Designing a nanobody against a phage tail assembly chaperone

An arginine stands on a helix of this Pseudacidovorax phage tail assembly chaperone, its positive charge close to an aspartate and two oily valines. The binder is a nanobody that meets this mixed surface with its three CDR loops and some framework. All structures and outcomes here come from computer prediction, with nothing measured in an experiment.

Target: MAKFRLKAAPTFDAAVKIPLPGGEVGEIVFTFRHRTKAELDAFMARLQTLTDPEAILEMASGWDLEEPFTIENVVVLLDNHYAAPRQVVDVYVSQLFQAKEKNSASSPLH

Starting nanobody: QVQLVESGGGLVQAEGSLRLSCLVSGDTSNAYEMGWYRQAPGKQREFVARILLDSYIQYADSVRGRFTISKDNSKKTLYLQMGSLQPEDTAVYYCRLRGSGDYWGQGTQVTVSS

Here is the predicted structure of the unmutated complex.
Amino acid sequence: MAKFRLKAAPTFDAAVKIPLPGGEVGEIVFTFRHRTKAELDAFMARLQTLTDPEAILEMASGWDLEEPFTIENVVVLLDNHYAAPRQVVDVYVSQLFQAKEKNSASSPLH
Amino acid sequence: QVQLVESGGGLVQAEGSLRLSCLVSGDTSNAYEMGWYRQAPGKQREFVARILLDSYIQYADSVRGRFTISKDNSKKTLYLQMGSLQPEDTAVYYCRLRGSGDYWGQGTQVTVSS
């Protein structure tokens, strides 16, 4: 069990599941950057001016792939795996909101 | 691969209403943002409203309370209901979809006369 800390660690690992050709599902473990609520709001405001590879580098500082985590390799990921941007954003936002996984979590602002 | 076509713009008097539509064709299963942006003459394009992850609705402060974003998945259409329109809302309004790529429509003109 993780020990509770008042200030969260600056990063956390989370798995992102990405569909592969042929119906298999691949997995990349990203090292995501923790953001407080105010920092996330500021990031979300900037998101409208970022490309998807740029946004991913703002959300994460690394991954568990053999290739280095660079903008060039993130571009390769996105060019080859059309679901990746959605899956990465979904995992990142869900982990920061700590939304319930087994219940149909609603938007905070429905 | 994804195409976005806006419609519903036009000339309207201040305090009037318009509903913009954005017809989406192509595969949207990987979309994480569907939204509206606008660009007034001589200004940079600015955010208006968006739906993130099909659940999180966000509005620019300048339109909150006056505009409502919605979508109808059966019609593959994103809407922007604009009420209490003011001359400052005059702009070309663009539909945007982000997902497997970053797609923009051609825009629809909204002109609000005083």

Numbering is sequential along each chain rather than by an antibody scheme. Every swap is in the binder, and each variant is compared with the working design, the best so far.

How does swapping tyrosine 32 to lysine, aspartate 54 to threonine and arginine 98 to valine look for binding? Result: very poor; predicted binding deteriorates sharply. Binder Tyr32 and Arg98 both held target Asp52, by a hydrogen bond and a salt bridge, while binder Asp54 paired with that arginine, target Arg86. The variant has no reliable pose, perhaps because these polar anchors go together.

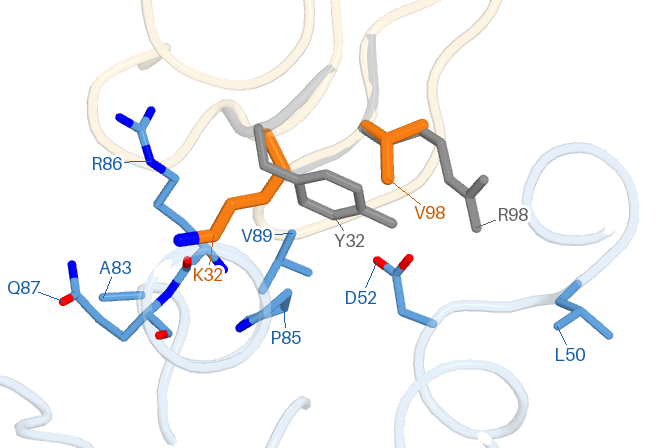
Tyrosine 32 to lysine and arginine 98 to valine, overlaid on the earlier pose near target Asp52 and Arg86, with old side chains gray, new ones orange and target residues blue. The close-ups each come from a single predicted structure, whose polar contacts are dashed; the text follows the consensus of the predictions, so the two can differ.

Would the nanobody bind better or worse after arginine 50 to phenylalanine, leucine 53 to proline and glycine 99 to valine? Result: much worse, by prediction. Binder Leu53 lay against target Arg86, Val89, Asp90 and Val93. Proline could distort CDR2, but with no clear placement the swaps cannot be judged separately.

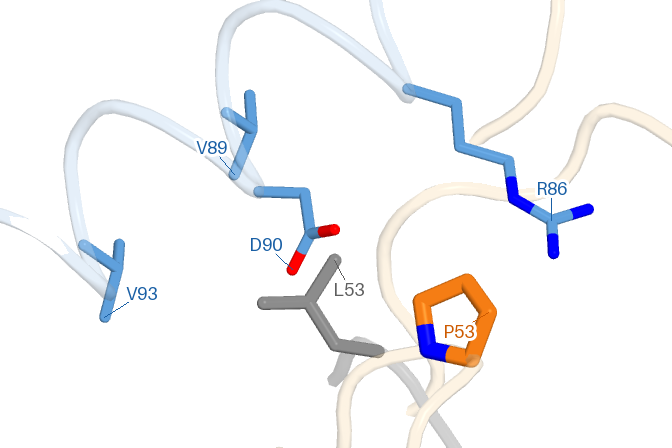
Leucine 53 to proline beside target Arg86, Val89, Asp90 and Val93.

Is the variant with alanine 31 to tyrosine and tyrosine 32 to glutamine a downgrade? Result: yes, a large predicted downgrade. The backbone of binder Ala31 bonded to target Arg86, and the Tyr32 ring covered target Pro85, Arg86 and Val89. The new pose is uncertain; glutamine probably cannot replace that broad surface.

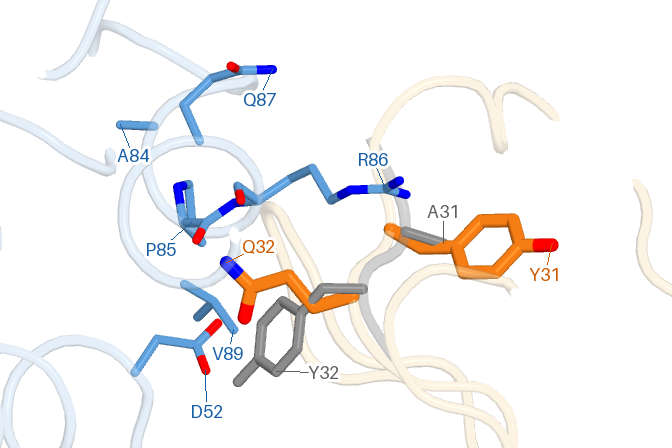
Alanine 31 to tyrosine and tyrosine 32 to glutamine, overlaid on the earlier pose near target Pro85 and Arg86.

Is a variant with serine 55 to isoleucine, arginine 98 to isoleucine and serine 100 to alanine going to bind worse? Result: yes, far worse is expected, and no convincing pose emerges. Besides pairing with target Asp52, binder Arg98 hydrogen-bonded to the backbone of target Leu47 and Leu50. An isoleucine side chain can do neither job.

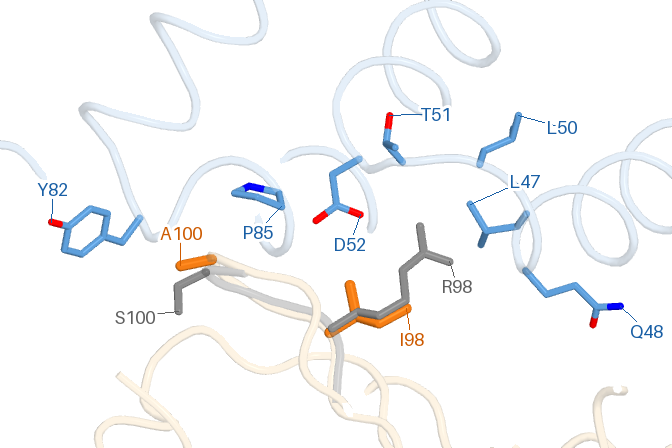
Arginine 98 to isoleucine and serine 100 to alanine, overlaid on the earlier pose near target Asp52 and Tyr82.

Do leucine 53 to glutamate and aspartate 54 to glutamate weaken or strengthen the association? Result: they weaken it in the model. The pose shifts, and binder Glu53 takes over the salt bridge to target Arg86 as Glu54 loses contact. But Glu53 also sits near the negative target Asp90 and gives up leucine's contact with the valines, a likely net cost.

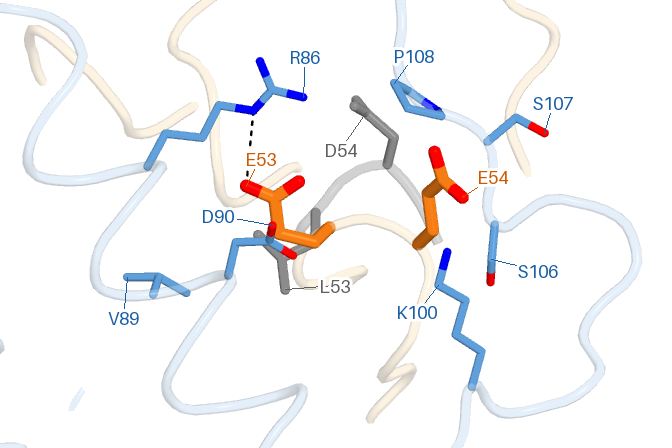
Leucine 53 and aspartate 54 to glutamate near target Arg86 and Asp90.

How do arginine 50 to tyrosine, serine 55 to tryptophan and serine 100 to glycine look for binding? Result: promising; predicted binding improves. Binder Tyr50 keeps arginine's hydrogen bond to the backbone of target Met44 and adds packing there. Where serine made no lasting contact, binder Trp55 reaches target Val93 and Phe97, while Gly100 only grazes target Tyr82. The added hydrophobic contact plausibly outweighs losing the salt bridge from binder Asp54. This becomes the working design.

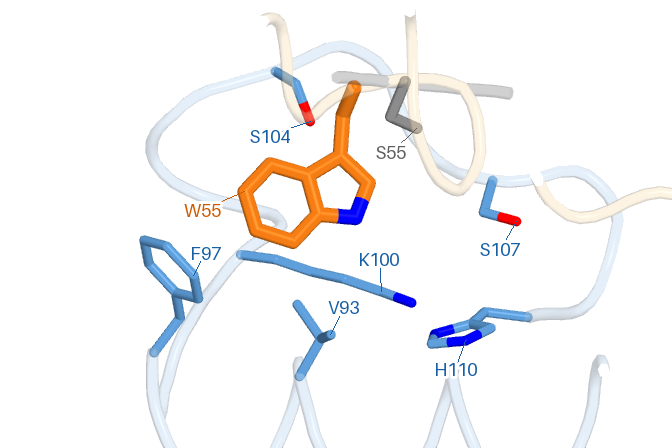
Serine 55 to tryptophan beside target Val93 and Phe97.

Would binding be better or worse after leucine 52 to aspartate, glutamine 58 to glutamate and arginine 96 to proline? Result: far worse, the model suggests, with no settled pose. Binder Leu52 rested on target Met44 and Val89, unwelcoming neighbours for a charge. Binder Glu58 might repel target Asp41, and proline lacks the side chain with which binder Arg96 bonded to the backbone of target Gln48.

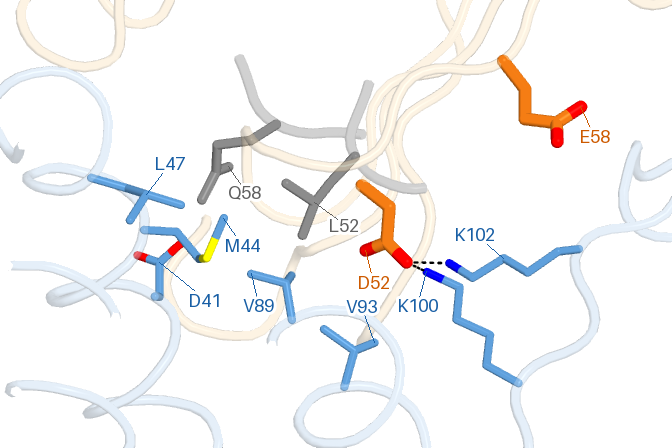
Leucine 52 to aspartate and glutamine 58 to glutamate near target Asp41, Met44 and Val89.

Should alanine 31 to glutamine, tyrosine 32 to phenylalanine and arginine 98 to tyrosine count as a downgrade? Result: yes, a steep one in predicted binding. The variant cannot be placed with confidence. Binder Phe32 keeps the ring but lacks the hydroxyl, and Tyr98 has no charge, so target Asp52 probably loses both partners.

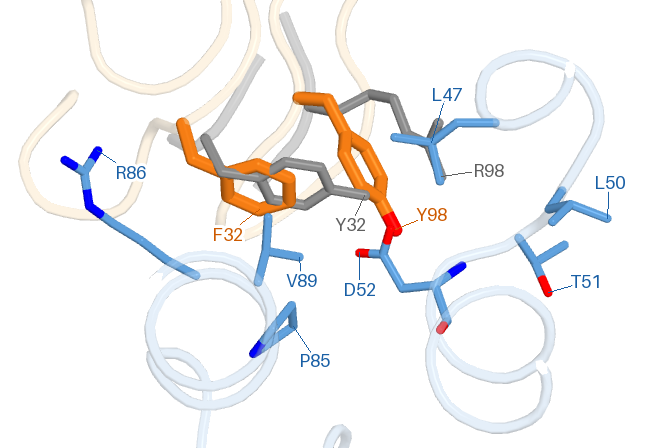
Tyrosine 32 to phenylalanine and arginine 98 to tyrosine, overlaid on the earlier pose around target Asp52.

Will tyrosine 50 to arginine, arginine 96 to asparagine and glycine 100 to phenylalanine make binding worse? Result: yes, much worse as modelled. Binder Arg50 keeps the hydrogen bond to target Met44 but not the packing, and the shorter Asn96 no longer reaches target Gln48. Binder Phe100 meets target Tyr82 and the Asp54 salt bridge returns, apparently without compensating.

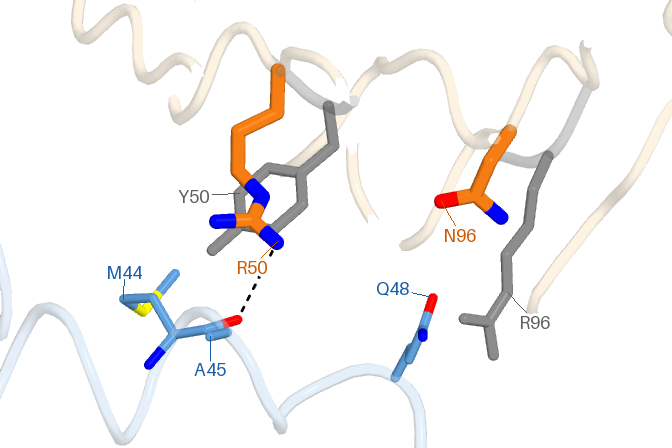
Tyrosine 50 to arginine and arginine 96 to asparagine near target Met44 and Gln48.

Do leucine 53 to phenylalanine, aspartate 54 to tyrosine and tyrosine 56 to tryptophan weaken or strengthen the association? Result: they greatly weaken it, computationally, leaving the pose unresolved. Binder Tyr56 bonded to target Asp41 and lay against target Met44 and Phe97. Three larger side chains may overcrowd a loop that already fits closely.

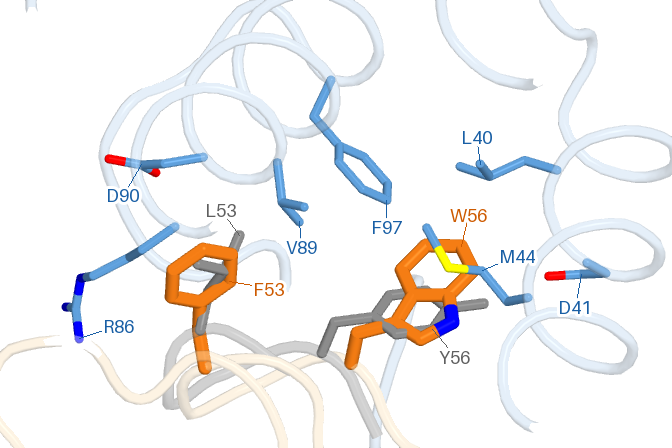
Leucine 53 to phenylalanine and tyrosine 56 to tryptophan near target Asp41, Met44, Val89 and Phe97.

How do tyrosine 50 to phenylalanine and glycine 100 to phenylalanine look? Result: promising, with better predicted binding. Binder Phe50 gives up the hydrogen bond but lies against both target Met44 and Gln48, and binder Phe100 contacts target Tyr82. The pose shifts, and binder Glu33 and Tyr37 gain hydrogen bonds to target Gln48. Losing the hydroxyl may allow this closer fit. Both swaps enter the working design.

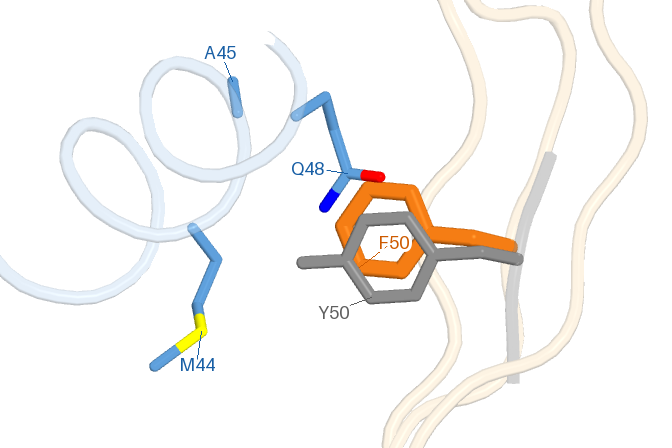
Tyrosine 50 to phenylalanine beside target Met44, Ala45 and Gln48.

Would the nanobody bind better or worse after alanine 31 to proline, glutamate 33 to arginine and leucine 52 to tyrosine? Result: much worse, according to the prediction. Binder Arg33 trades its bond to target Gln48 for a salt bridge to target Asp52, and binder Tyr52 finds target Leu47. However, the pose moves, binder Pro31 loses the backbone bond to target Arg86, and binder Phe50 leaves target Met44. The new contacts seem to cost more than they bring.

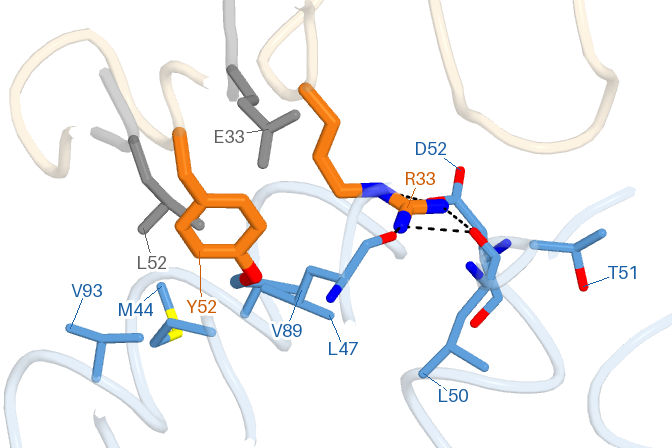
Glutamate 33 to arginine and leucine 52 to tyrosine near target Leu47, Asp52 and Val89.

Is the variant with alanine 31 to valine, tyrosine 32 to histidine and leucine 53 to isoleucine a downgrade? Result: yes, a large computed one. Most local contacts survive, although binder His32 misses target Val89. Farther away, binder Glu33 and Tyr37 lose their bonds to target Gln48, which may matter more; the local contacts alone hardly explain the drop.

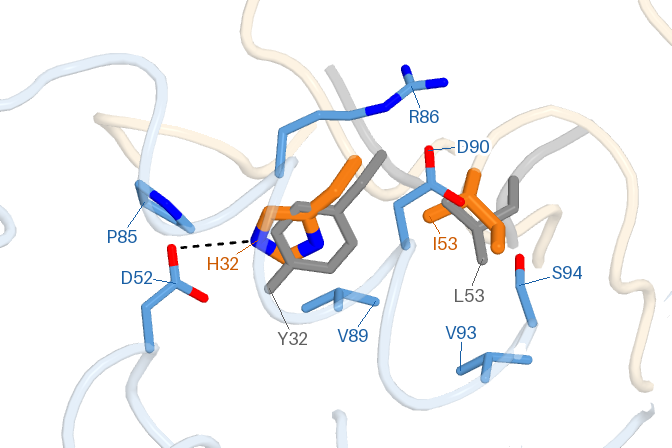
Tyrosine 32 to histidine and leucine 53 to isoleucine near target Asp52, Arg86 and Val89.

Is binding going to be worse with methionine 34 to lysine, phenylalanine 50 to tyrosine and tryptophan 55 to phenylalanine? Result: yes, far worse is predicted. The smaller binder Phe55 loses target Val93 and Phe97, and binder Glu33, Tyr37 and Arg96 all lose hydrogen bonds to target Gln48. Binder position 34 makes no steady contact and usually points inward, so lysine might disturb the fold.

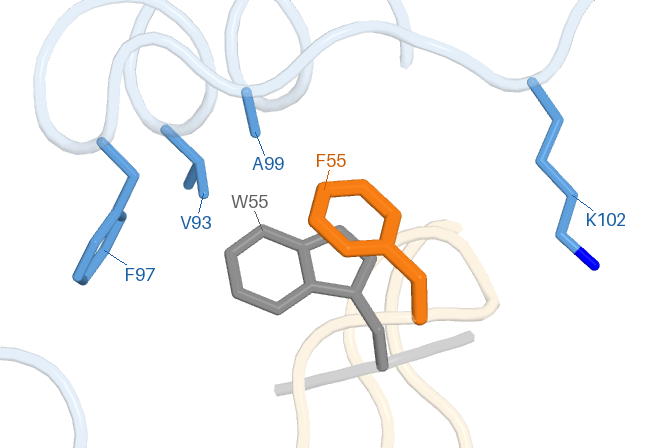
Tryptophan 55 to phenylalanine near target Val93 and Phe97.

Does phenylalanine 100 to glycine weaken or strengthen the association? Result: it strengthens it in the model. Binder position 100 now scarcely touches target Tyr82, so contacts do not explain the gain; glycine may let CDR3 relax. This becomes the working design. Since it differs from the earlier Tyr50 working design only at position 50, Phe50 appears responsible for the previous improvement.

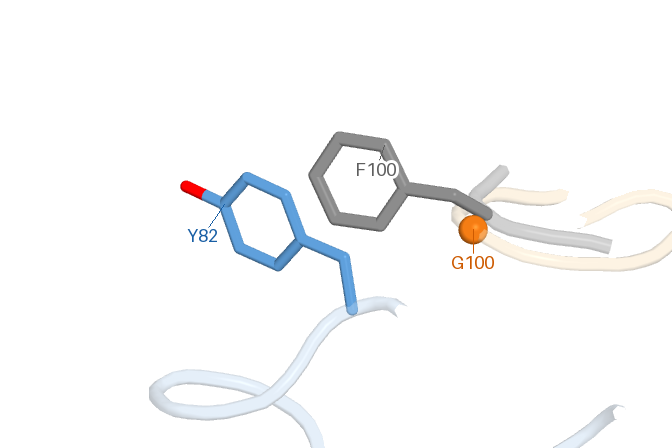
Phenylalanine 100 to glycine beside target Tyr82.

How do asparagine 30 to aspartate, alanine 31 to methionine and tyrosine 32 to methionine look for binding? Result: very poor; predicted binding falls steeply and no dependable pose remains. Binder Asn30 touched target Ala83, and Met32 offers neither tyrosine's flat ring nor its hydroxyl for target Asp52.

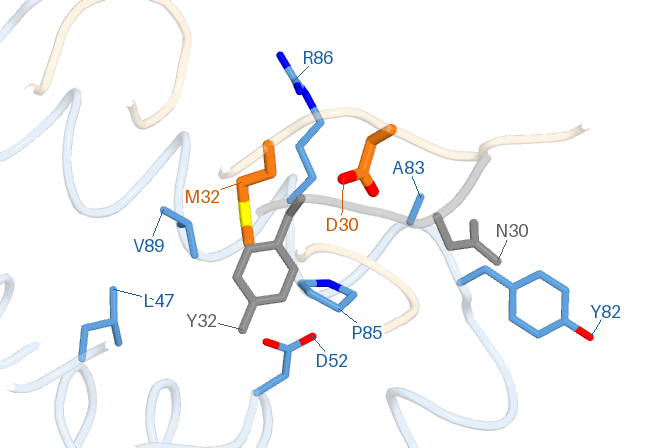
Asparagine 30 to aspartate and tyrosine 32 to methionine near target Asp52, Ala83 and Pro85.

The best design carries arginine 50 to phenylalanine, serine 55 to tryptophan and serine 100 to glycine. It has a confidently modelled interface and is predicted to bind far better than the start.

Final nanobody: QVQLVESGGGLVQAEGSLRLSCLVSGDTSNAYEMGWYRQAPGKQREFVAFILLDWYIQYADSVRGRFTISKDNSKKTLYLQMGSLQPEDTAVYYCRLRGGGDYWGQGTQVTVSS

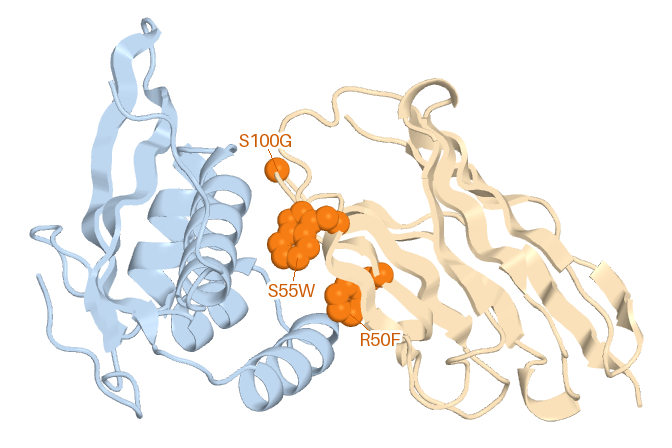
The final complex, with the target pale blue, the binder pale orange and the changed side chains as orange spheres.

For this target, the predictions favor hydrophobic CDR2 side chains against the helices: binder Phe50 on target Met44 and Gln48, leucines at binder 52 and 53 around target Val89, and binder Trp55 and Tyr56 on target Phe97. They also favor polar anchors, with binder Tyr32 and Arg98 holding target Asp52, binder Glu33, Tyr37 and Arg96 bonding to target Gln48, and the backbone of binder Ala31 meeting target Arg86. A salt bridge to that arginine appears dispensable, and glycine suits binder position 100 better than phenylalanine.

The predictions discourage negative charge at binder 52 or 53, proline in the contact loops, and replacing binder Tyr32, Arg96 or Arg98. Those swaps always came with others, so each warning is an inference.